Student: The target is the CRISPR-associated protein Csx16 from Piscirickettsiaceae: MSTLLVTRHVGTIDWLERQGFRVEKVLQHLDIDSVLTGDKVVGNLPIQLAAEVCEKGGRYFHLEVAVPFEYRGKELSAELLDEFNAQISEFKITRVVDGA

The starting minibinder is: SQEEQRRVTEFYFPLQDVFEKYWDAGDEEGAIAAYQALLDALAAEYGLSPASVERLRRLLARKVRVRRQ

The predicted pose of the binder on its target:
Amino acid sequence: MSTLLVTRHVGTIDWLERQGFRVEKVLQHLDIDSVLTGDKVVGNLPIQLAAEVCEKGGRYFHLEVAVPFEYRGKELSAELLDEFNAQISEFKITRVVDGA
Amino acid sequence: SQEEQRRVTEFYFPLQDVFEKYWDAGDEEGAIAAYQALLDALAAEYGLSPASVERLRRLLARKVRVRRQ
Repeated sequence: MSTLLVTRHVGTIDWLERQGFRVEKVLQHLDIDSVLTGDKVVGNLPIQLAAEVCEKGGRYFHLEVAVPFEYRGKELSAELLDEFNAQISEFKITRVVDGA
Repeated sequence: SQEEQRRVTEFYFPLQDVFEKYWDAGDEEGAIAAYQALLDALAAEYGLSPASVERLRRLLARKVRVRRQ
């Protein structure tokens, strides 16, 4: 069982460690085929991909942060993530199938 | 600086990749050495500041600590 961080900012690693996560791999893009049952995936995934994580028996943790306009596209340090009140919530996301 | 932080992020991914390749093959000492050697080469080629190099070395130390647990 591994904790995978999907991010574009290494500052997220520092921030997650401060929250008690043991970040084992950092990814720019999630390869859904690499997710194993019991894995923790942290990031800002599209809902469909987050649902696939949950379908594979993984746990999805969503990083919520309100990034001010002047910081759009800029690197986010752990200190900026704290300043912007970043939060982590676990979600269980299930696709509702229209008659499969 | 924002640009310097962005470059640290960009360089971390190839450094992690070479570390994981050696580590997953069972060569823990090689993983550390390969990371450090590539970091030194990248620092020389792209002119990374001492602060950026130190940040990337701290990320290595963290990675080793996590993987040994």

Tutor: Every structure and every shift in binding discussed here is a computed prediction, unconfirmed by measurement.

Student: Does Y12S+F13L weaken binding?

Tutor: Yes, it is predicted to. In the binder's first helix, Tyr12 lies against the target's Val10, Ile13 and Val26, and Phe13 against its Val26, Leu27 and Gln28. The new design has no reliable pose, but losing both rings probably leaves this largely hydrophobic patch poorly covered. The starting design remains our template, the best so far.

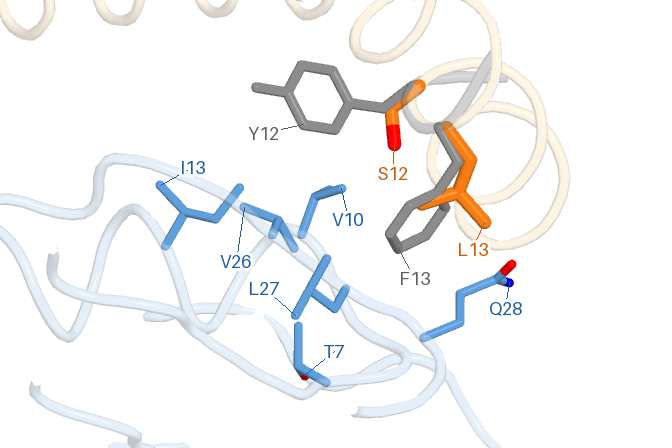
Y12S+F13L is laid onto the earlier pose near target Val10, Ile13, Val26 and Gln28, with old side chains gray, new ones orange and target residues blue. Dashes in these pictures mark polar contacts in a single prediction; a bond that most other predictions lack is treated as absent in the text.

Student: Would the T9S design outcompete the template for the target?

Tutor: Yes, the prediction is that it would. Like threonine, the binder's Ser9 touches target Val10 and hydrogen-bonds to its backbone and to Glu75. Packing against target Arg8 disappears, as does binder Phe13's contact with target Leu27. Those losses don't explain the gain, though the hydroxyl seems to suffice without the methyl. T9S enters the template.

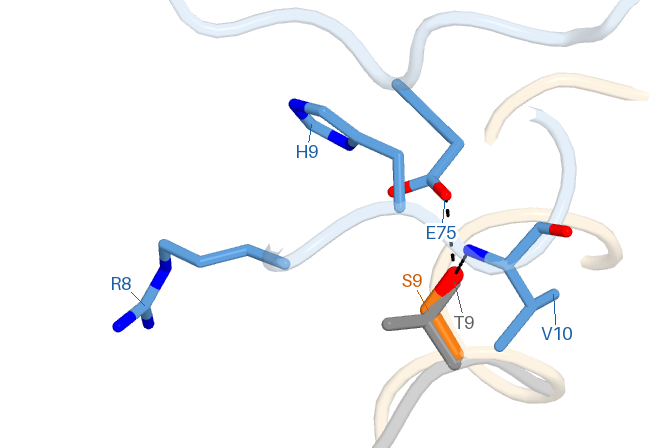
T9S is shown with target Arg8, His9, Val10 and Glu75.

Student: Say what Q16R+R62Y does to the interaction.

Tutor: It loosens the predicted interaction greatly. The binder's Gln16 hydrogen-bonds to the backbone of target Val26. Its Arg62, in the third helix, rests on target Ile13, forms a salt bridge with Glu17 and bonds to the Val23 backbone. No dependable pose emerges with both replaced, and I can't separate their effects.

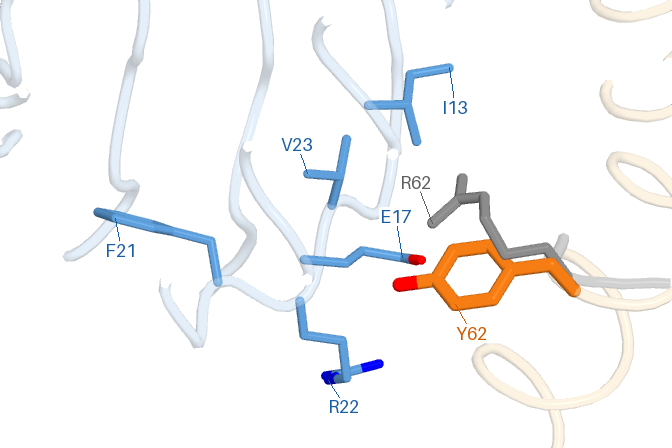
R62Y is laid onto the earlier pose beside target Ile13, Glu17 and Val23.

Student: Would Q5M count as an affinity-maturing change?

Tutor: No, predicted affinity stays about flat. Gln5, early in the binder's first helix, only grazes the target's loop residues Glu75 and Ser77. Methionine settles against both, but covering such polar residues may be worth little. The template keeps glutamine.

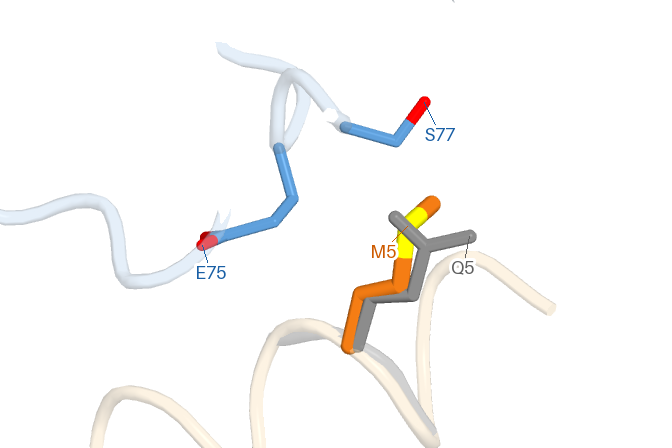
Q5M is shown beside target Glu75 and Ser77.

Student: Is binding weaker with E20L+V66I?

Tutor: Yes, in the prediction it is. The binder's Glu20 has no lasting contact, and leucine there merely brushes target Lys25. Near the binder's C-terminus, Val66 touches target Glu24 and makes a backbone hydrogen bond to Arg22. Isoleucine keeps the former and loses the latter, which may account for the drop.

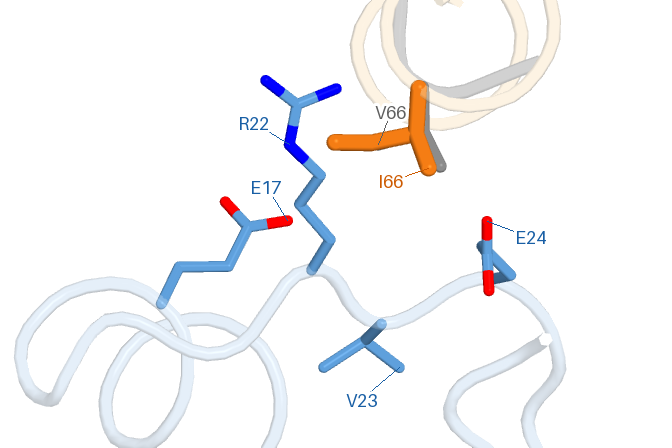
V66I is shown with target Glu17, Arg22, Val23 and Glu24.

Student: Would V8Q+Y12A+R67F beat the template for the target?

Tutor: No, it is expected to lose by a wide margin, and its pose is uncertain. In the template, binder Tyr12 packs against target Val10, Val8 skims the same residue, and Arg67 has no stable partner. Removing the tyrosine ring is again a suspect, though either other change could contribute.

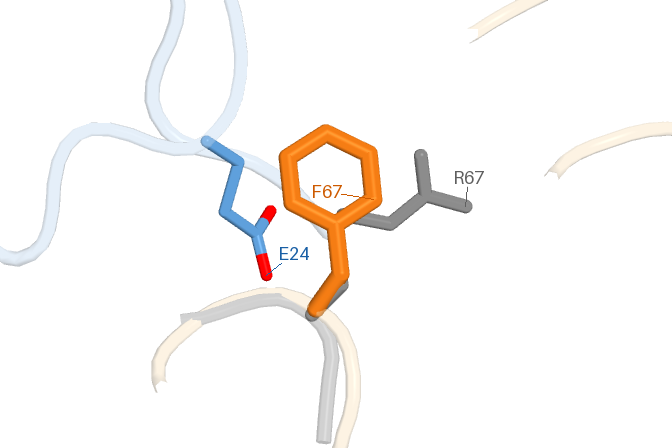
R67F is laid onto the earlier pose near target Glu24.

Student: What does V66H do to the interaction?

Tutor: It loosens the modelled interaction. The binder's histidine touches and hydrogen-bonds to target Arg22, but valine's backbone bond and its packing on target Glu24 are gone. A bulkier side chain may keep the binder's main chain from sitting as well against this loop.

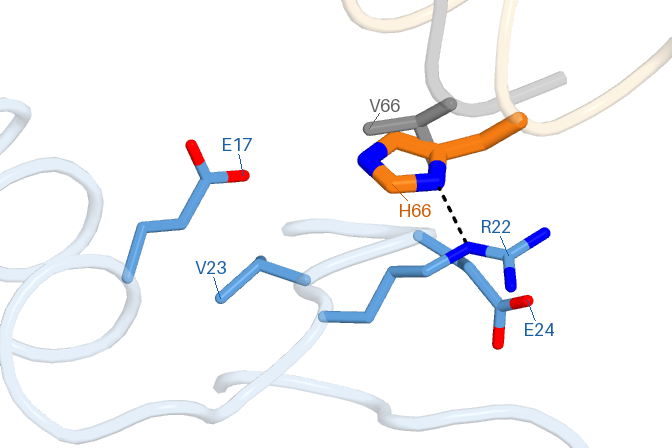
V66H is shown with target Glu17, Arg22, Val23 and Glu24.

Student: Does F13H mature affinity?

Tutor: No, it erodes predicted affinity. The binder's Phe13 now sits against target Arg8, Val26 and Gln28. Histidine loses Arg8 while adding a hydrogen bond to Gln28, and binder Gln16 gains packing on target Val26. I infer that a larger, nonpolar ring is worth more here than the extra bond.

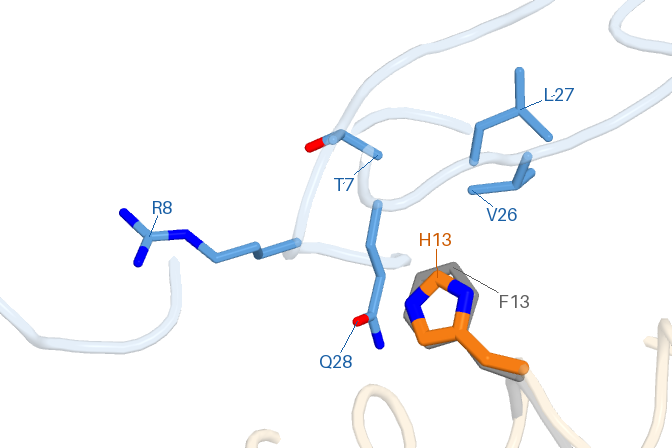
F13H is shown among target Arg8, Val26, Leu27 and Gln28.

Student: Does F13Y+Q16E+R62Y weaken binding?

Tutor: Yes, the predicted weakening is large, with no trustworthy pose. The binder's Phe13 gains a hydroxyl beside target Val26, and Arg62 gives up the charge that pairs with target Glu17. Unlike Gln16, glutamate has no amide to donate a hydrogen bond to the target's backbone. Any of these could matter, so the template stands.

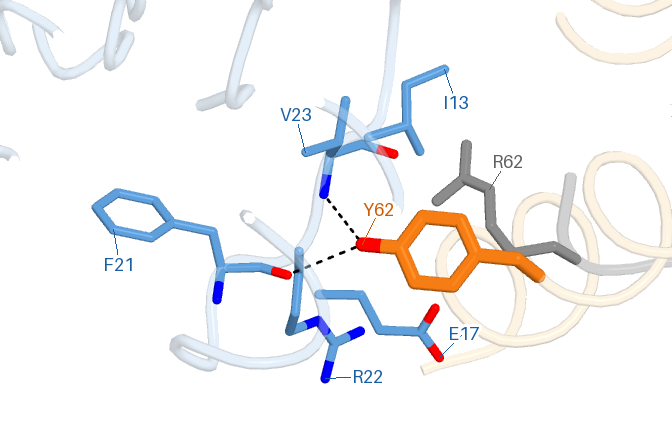
R62Y is shown with target Ile13, Glu17, Phe21 and Val23.

Student: Would Q5M+R55Q outcompete the template?

Tutor: Yes, the models suggest it would. Binder Met5 again lies against target Glu75 and Ser77, and Gln16 gains packing on target Val26. In the binder's third helix, Arg55 gives up its salt bridge to target Asp14, and glutamine finds no steady partner. Since Q5M alone is neutral, the benefit seems to need R55Q, though the contacts don't show why. Both changes carry forward.

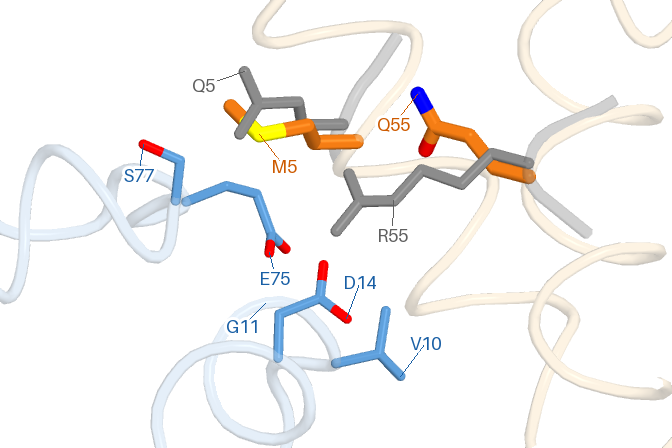
Q5M+R55Q is shown with target Val10, Asp14, Glu75 and Ser77.

Student: Tell me what V66E does to the interaction.

Tutor: It is predicted to loosen it. The binder's new glutamate forms a salt bridge with target Arg22, but also comes close to the negative charge of target Glu17. Valine's packing on target Glu24 is lost, as is binder Gln16's on target Val26. Repulsion and poorer fit probably outweigh the new ion pair.

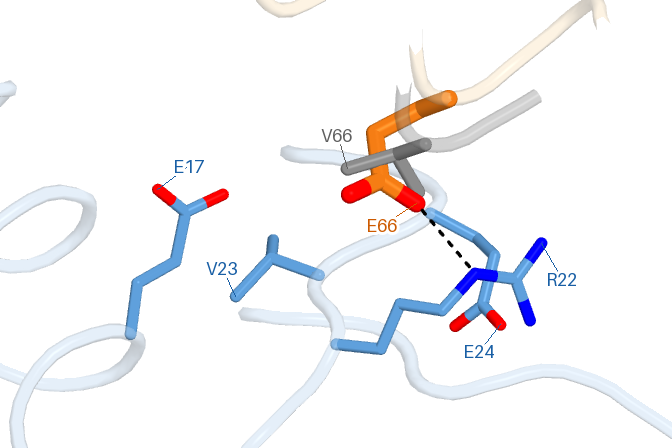
V66E is shown with target Glu17, Arg22, Val23 and Glu24.

Student: Would you call A41R+L59I+R62Y affinity-maturing?

Tutor: Yes, computed affinity improves, and all three join the template. Position 41, in the binder's second helix, makes no steady contact either way. Binder Ile59 keeps leucine's packing on target Val10 and adds Ile13. Binder Tyr62 gives up arginine's salt bridges to target Asp14 and Glu17, but lies against Ile13, Glu17 and Val23 and hydrogen-bonds to the backbones of Phe21 and Val23.

Nearby, binder Tyr12 gains contact with target Ile13, Gln55 bonds to target Asp14, and Arg65 pairs with target Glu17, while binder Lys63 loses its bond to the target's Glu24 backbone. Better hydrophobic cover, with neighbors attending to the acids, may explain the gain, though no change can take sole credit. The earlier setbacks with R62Y both also replace Gln16, which now looks the likelier cause.

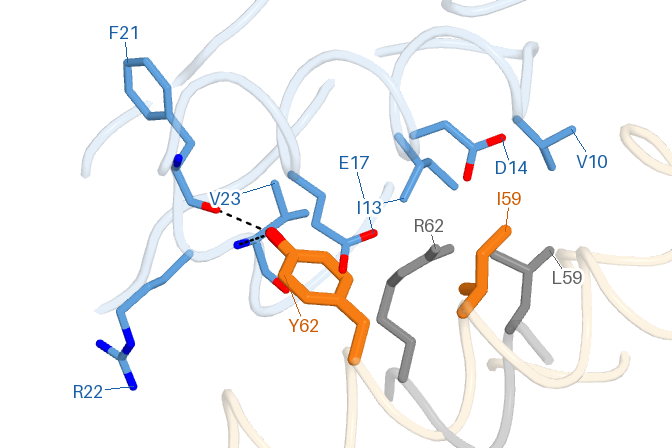
L59I and R62Y are shown with target Val10, Ile13, Asp14, Glu17, Phe21 and Val23.

Student: Does R6T+E20L weaken binding?

Tutor: Yes, severely in the prediction. In the template, binder Arg6 and Glu20 only skim target Glu75 and Glu24, respectively. The new design adopts a different pose, with binder Thr6 bonding to target Gln28 and Leu20 holding no steady contact. Such light original contacts don't explain so large an effect.

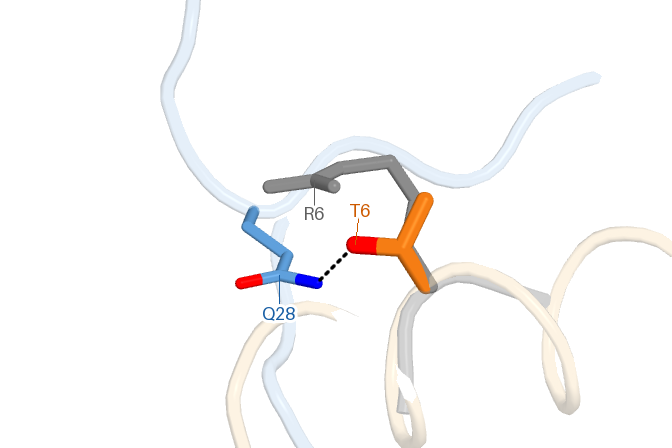
R6T is shown near target Gln28, with the old binder laid onto the new pose.

Student: Would K63M+V66I win against the template?

Tutor: No, it is predicted to lose heavily. Binder Lys63 lightly touches target Glu24, and methionine loses that contact. Binder Ile66 keeps the backbone bond to target Arg22, but its packing moves from Arg22 and Glu24 to Val23 and Glu24. Binder Arg67 gains a bond to the Glu24 backbone, while binder Phe13 loses target Arg8 and Gln55 loses target Asp14. Those distant losses suggest the whole binder sits less well.

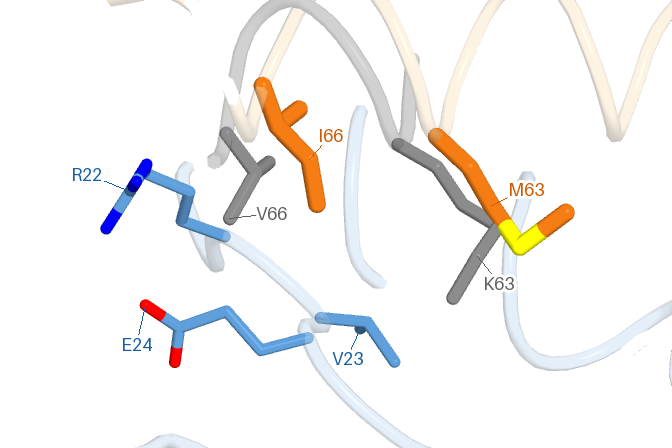
K63M+V66I is shown beside target Arg22, Val23 and Glu24.

Student: How does R58H+Y62L+V66I affect the interaction?

Tutor: It loosens the modelled interaction sharply. Binder Arg58 forms a salt bridge with target Glu17, whereas histidine only grazes Asp14. Binder Leu62 still touches Glu17, but loses tyrosine's backbone bonds and its packing on target Ile13 and Val23. Binder Ile66 loses the backbone bond to target Arg22. Elsewhere, binder Arg6 gains packing on target Glu75 and Gln16 loses it on target Val26. The third helix probably sheds too many anchors at once.

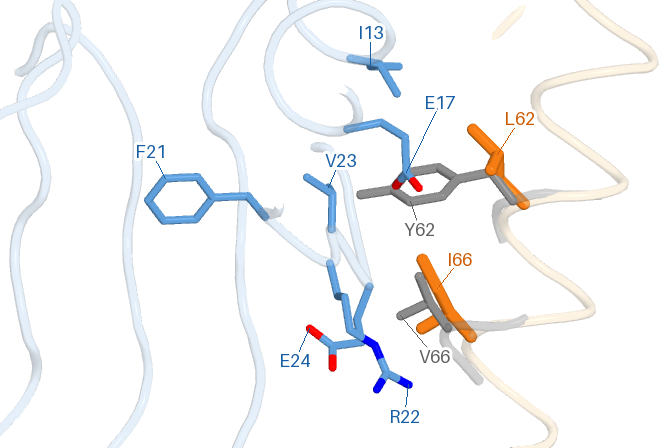
Y62L and V66I are shown with target Ile13, Glu17, Phe21, Arg22, Val23 and Glu24.

Student: Is V66I by itself an affinity-maturing change?

Tutor: No, it lowers predicted affinity. The binder's isoleucine still packs against target Arg22 and Glu24, but the backbone bond to Arg22 is missing. That bond survives in K63M+V66I, so its loss can't be the whole story. Every replacement tried here is larger than valine, which suggests space is tight.

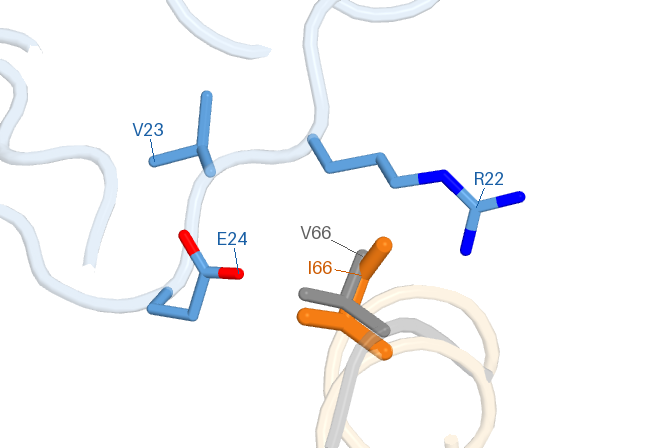
V66I is shown against target Arg22, Val23 and Glu24.

Student: Does V8P+I59A+R67F weaken binding?

Tutor: Yes, a large loss is predicted, and no reliable pose emerges. In the template, binder Val8 touches target Val10, Ile59 covers target Val10 and Ile13, and Arg67 brushes target Glu24. Proline may disrupt the first helix and alanine may leave a hydrophobic gap, but the individual effects are unresolved.

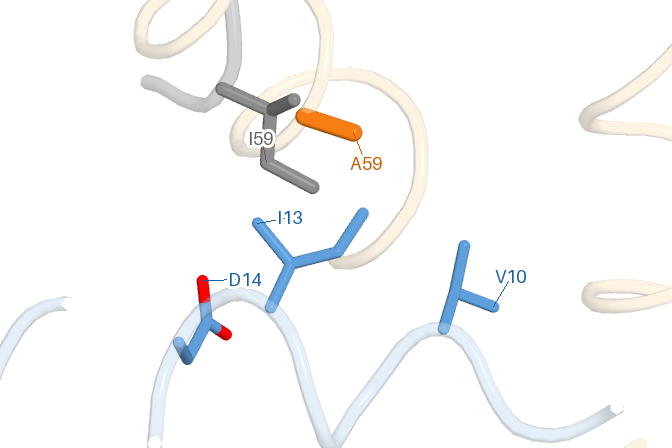
I59A is laid onto the earlier pose near target Val10, Ile13 and Asp14.

Student: Which design is best overall?

Tutor: The one carrying Q5M+T9S+A41R+R55Q+L59I+R62Y. It has a confidently modelled interface and is predicted to bind far better than the start.

Its sequence is: SQEEMRRVSEFYFPLQDVFEKYWDAGDEEGAIAAYQALLDRLAAEYGLSPASVEQLRRILAYKVRVRRQ

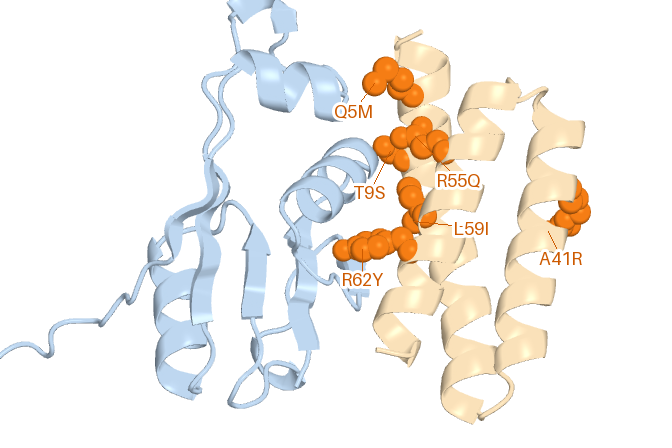
The final complex has the target in pale blue, the binder in pale orange and side chains that differ from the start as orange spheres.

Student: What does this target want from a binder?

Tutor: The predictions favor hydrophobic cover for the target's Val10, Ile13 and Val26, supplied by aromatic rings at binder positions 12 and 13 and branched side chains at 8 and 59. Tyrosine at 62 combines packing with bonds to the target's backbone, though its benefit appears only alongside other changes.

Around that core, they favor a small hydroxyl at binder position 9 for the target's Val10 backbone and Glu75, glutamine at 16 for its Val26 backbone, and compact valine at 66 beside its Arg22 and Glu24. Binder Gln2 and Met5 lie along the target's Glu75 loop, Gln55 meets its Asp14, and Arg58 and Arg65 pair with its Glu17.

The predictions argue against shrinking the binder's aromatic rings or enlarging position 66, especially with an acid. Designs that replace Gln16 or Glu20 also fare poorly, although those changes never come alone. An added hydrogen bond or salt bridge seems a poor trade when it costs a close fit.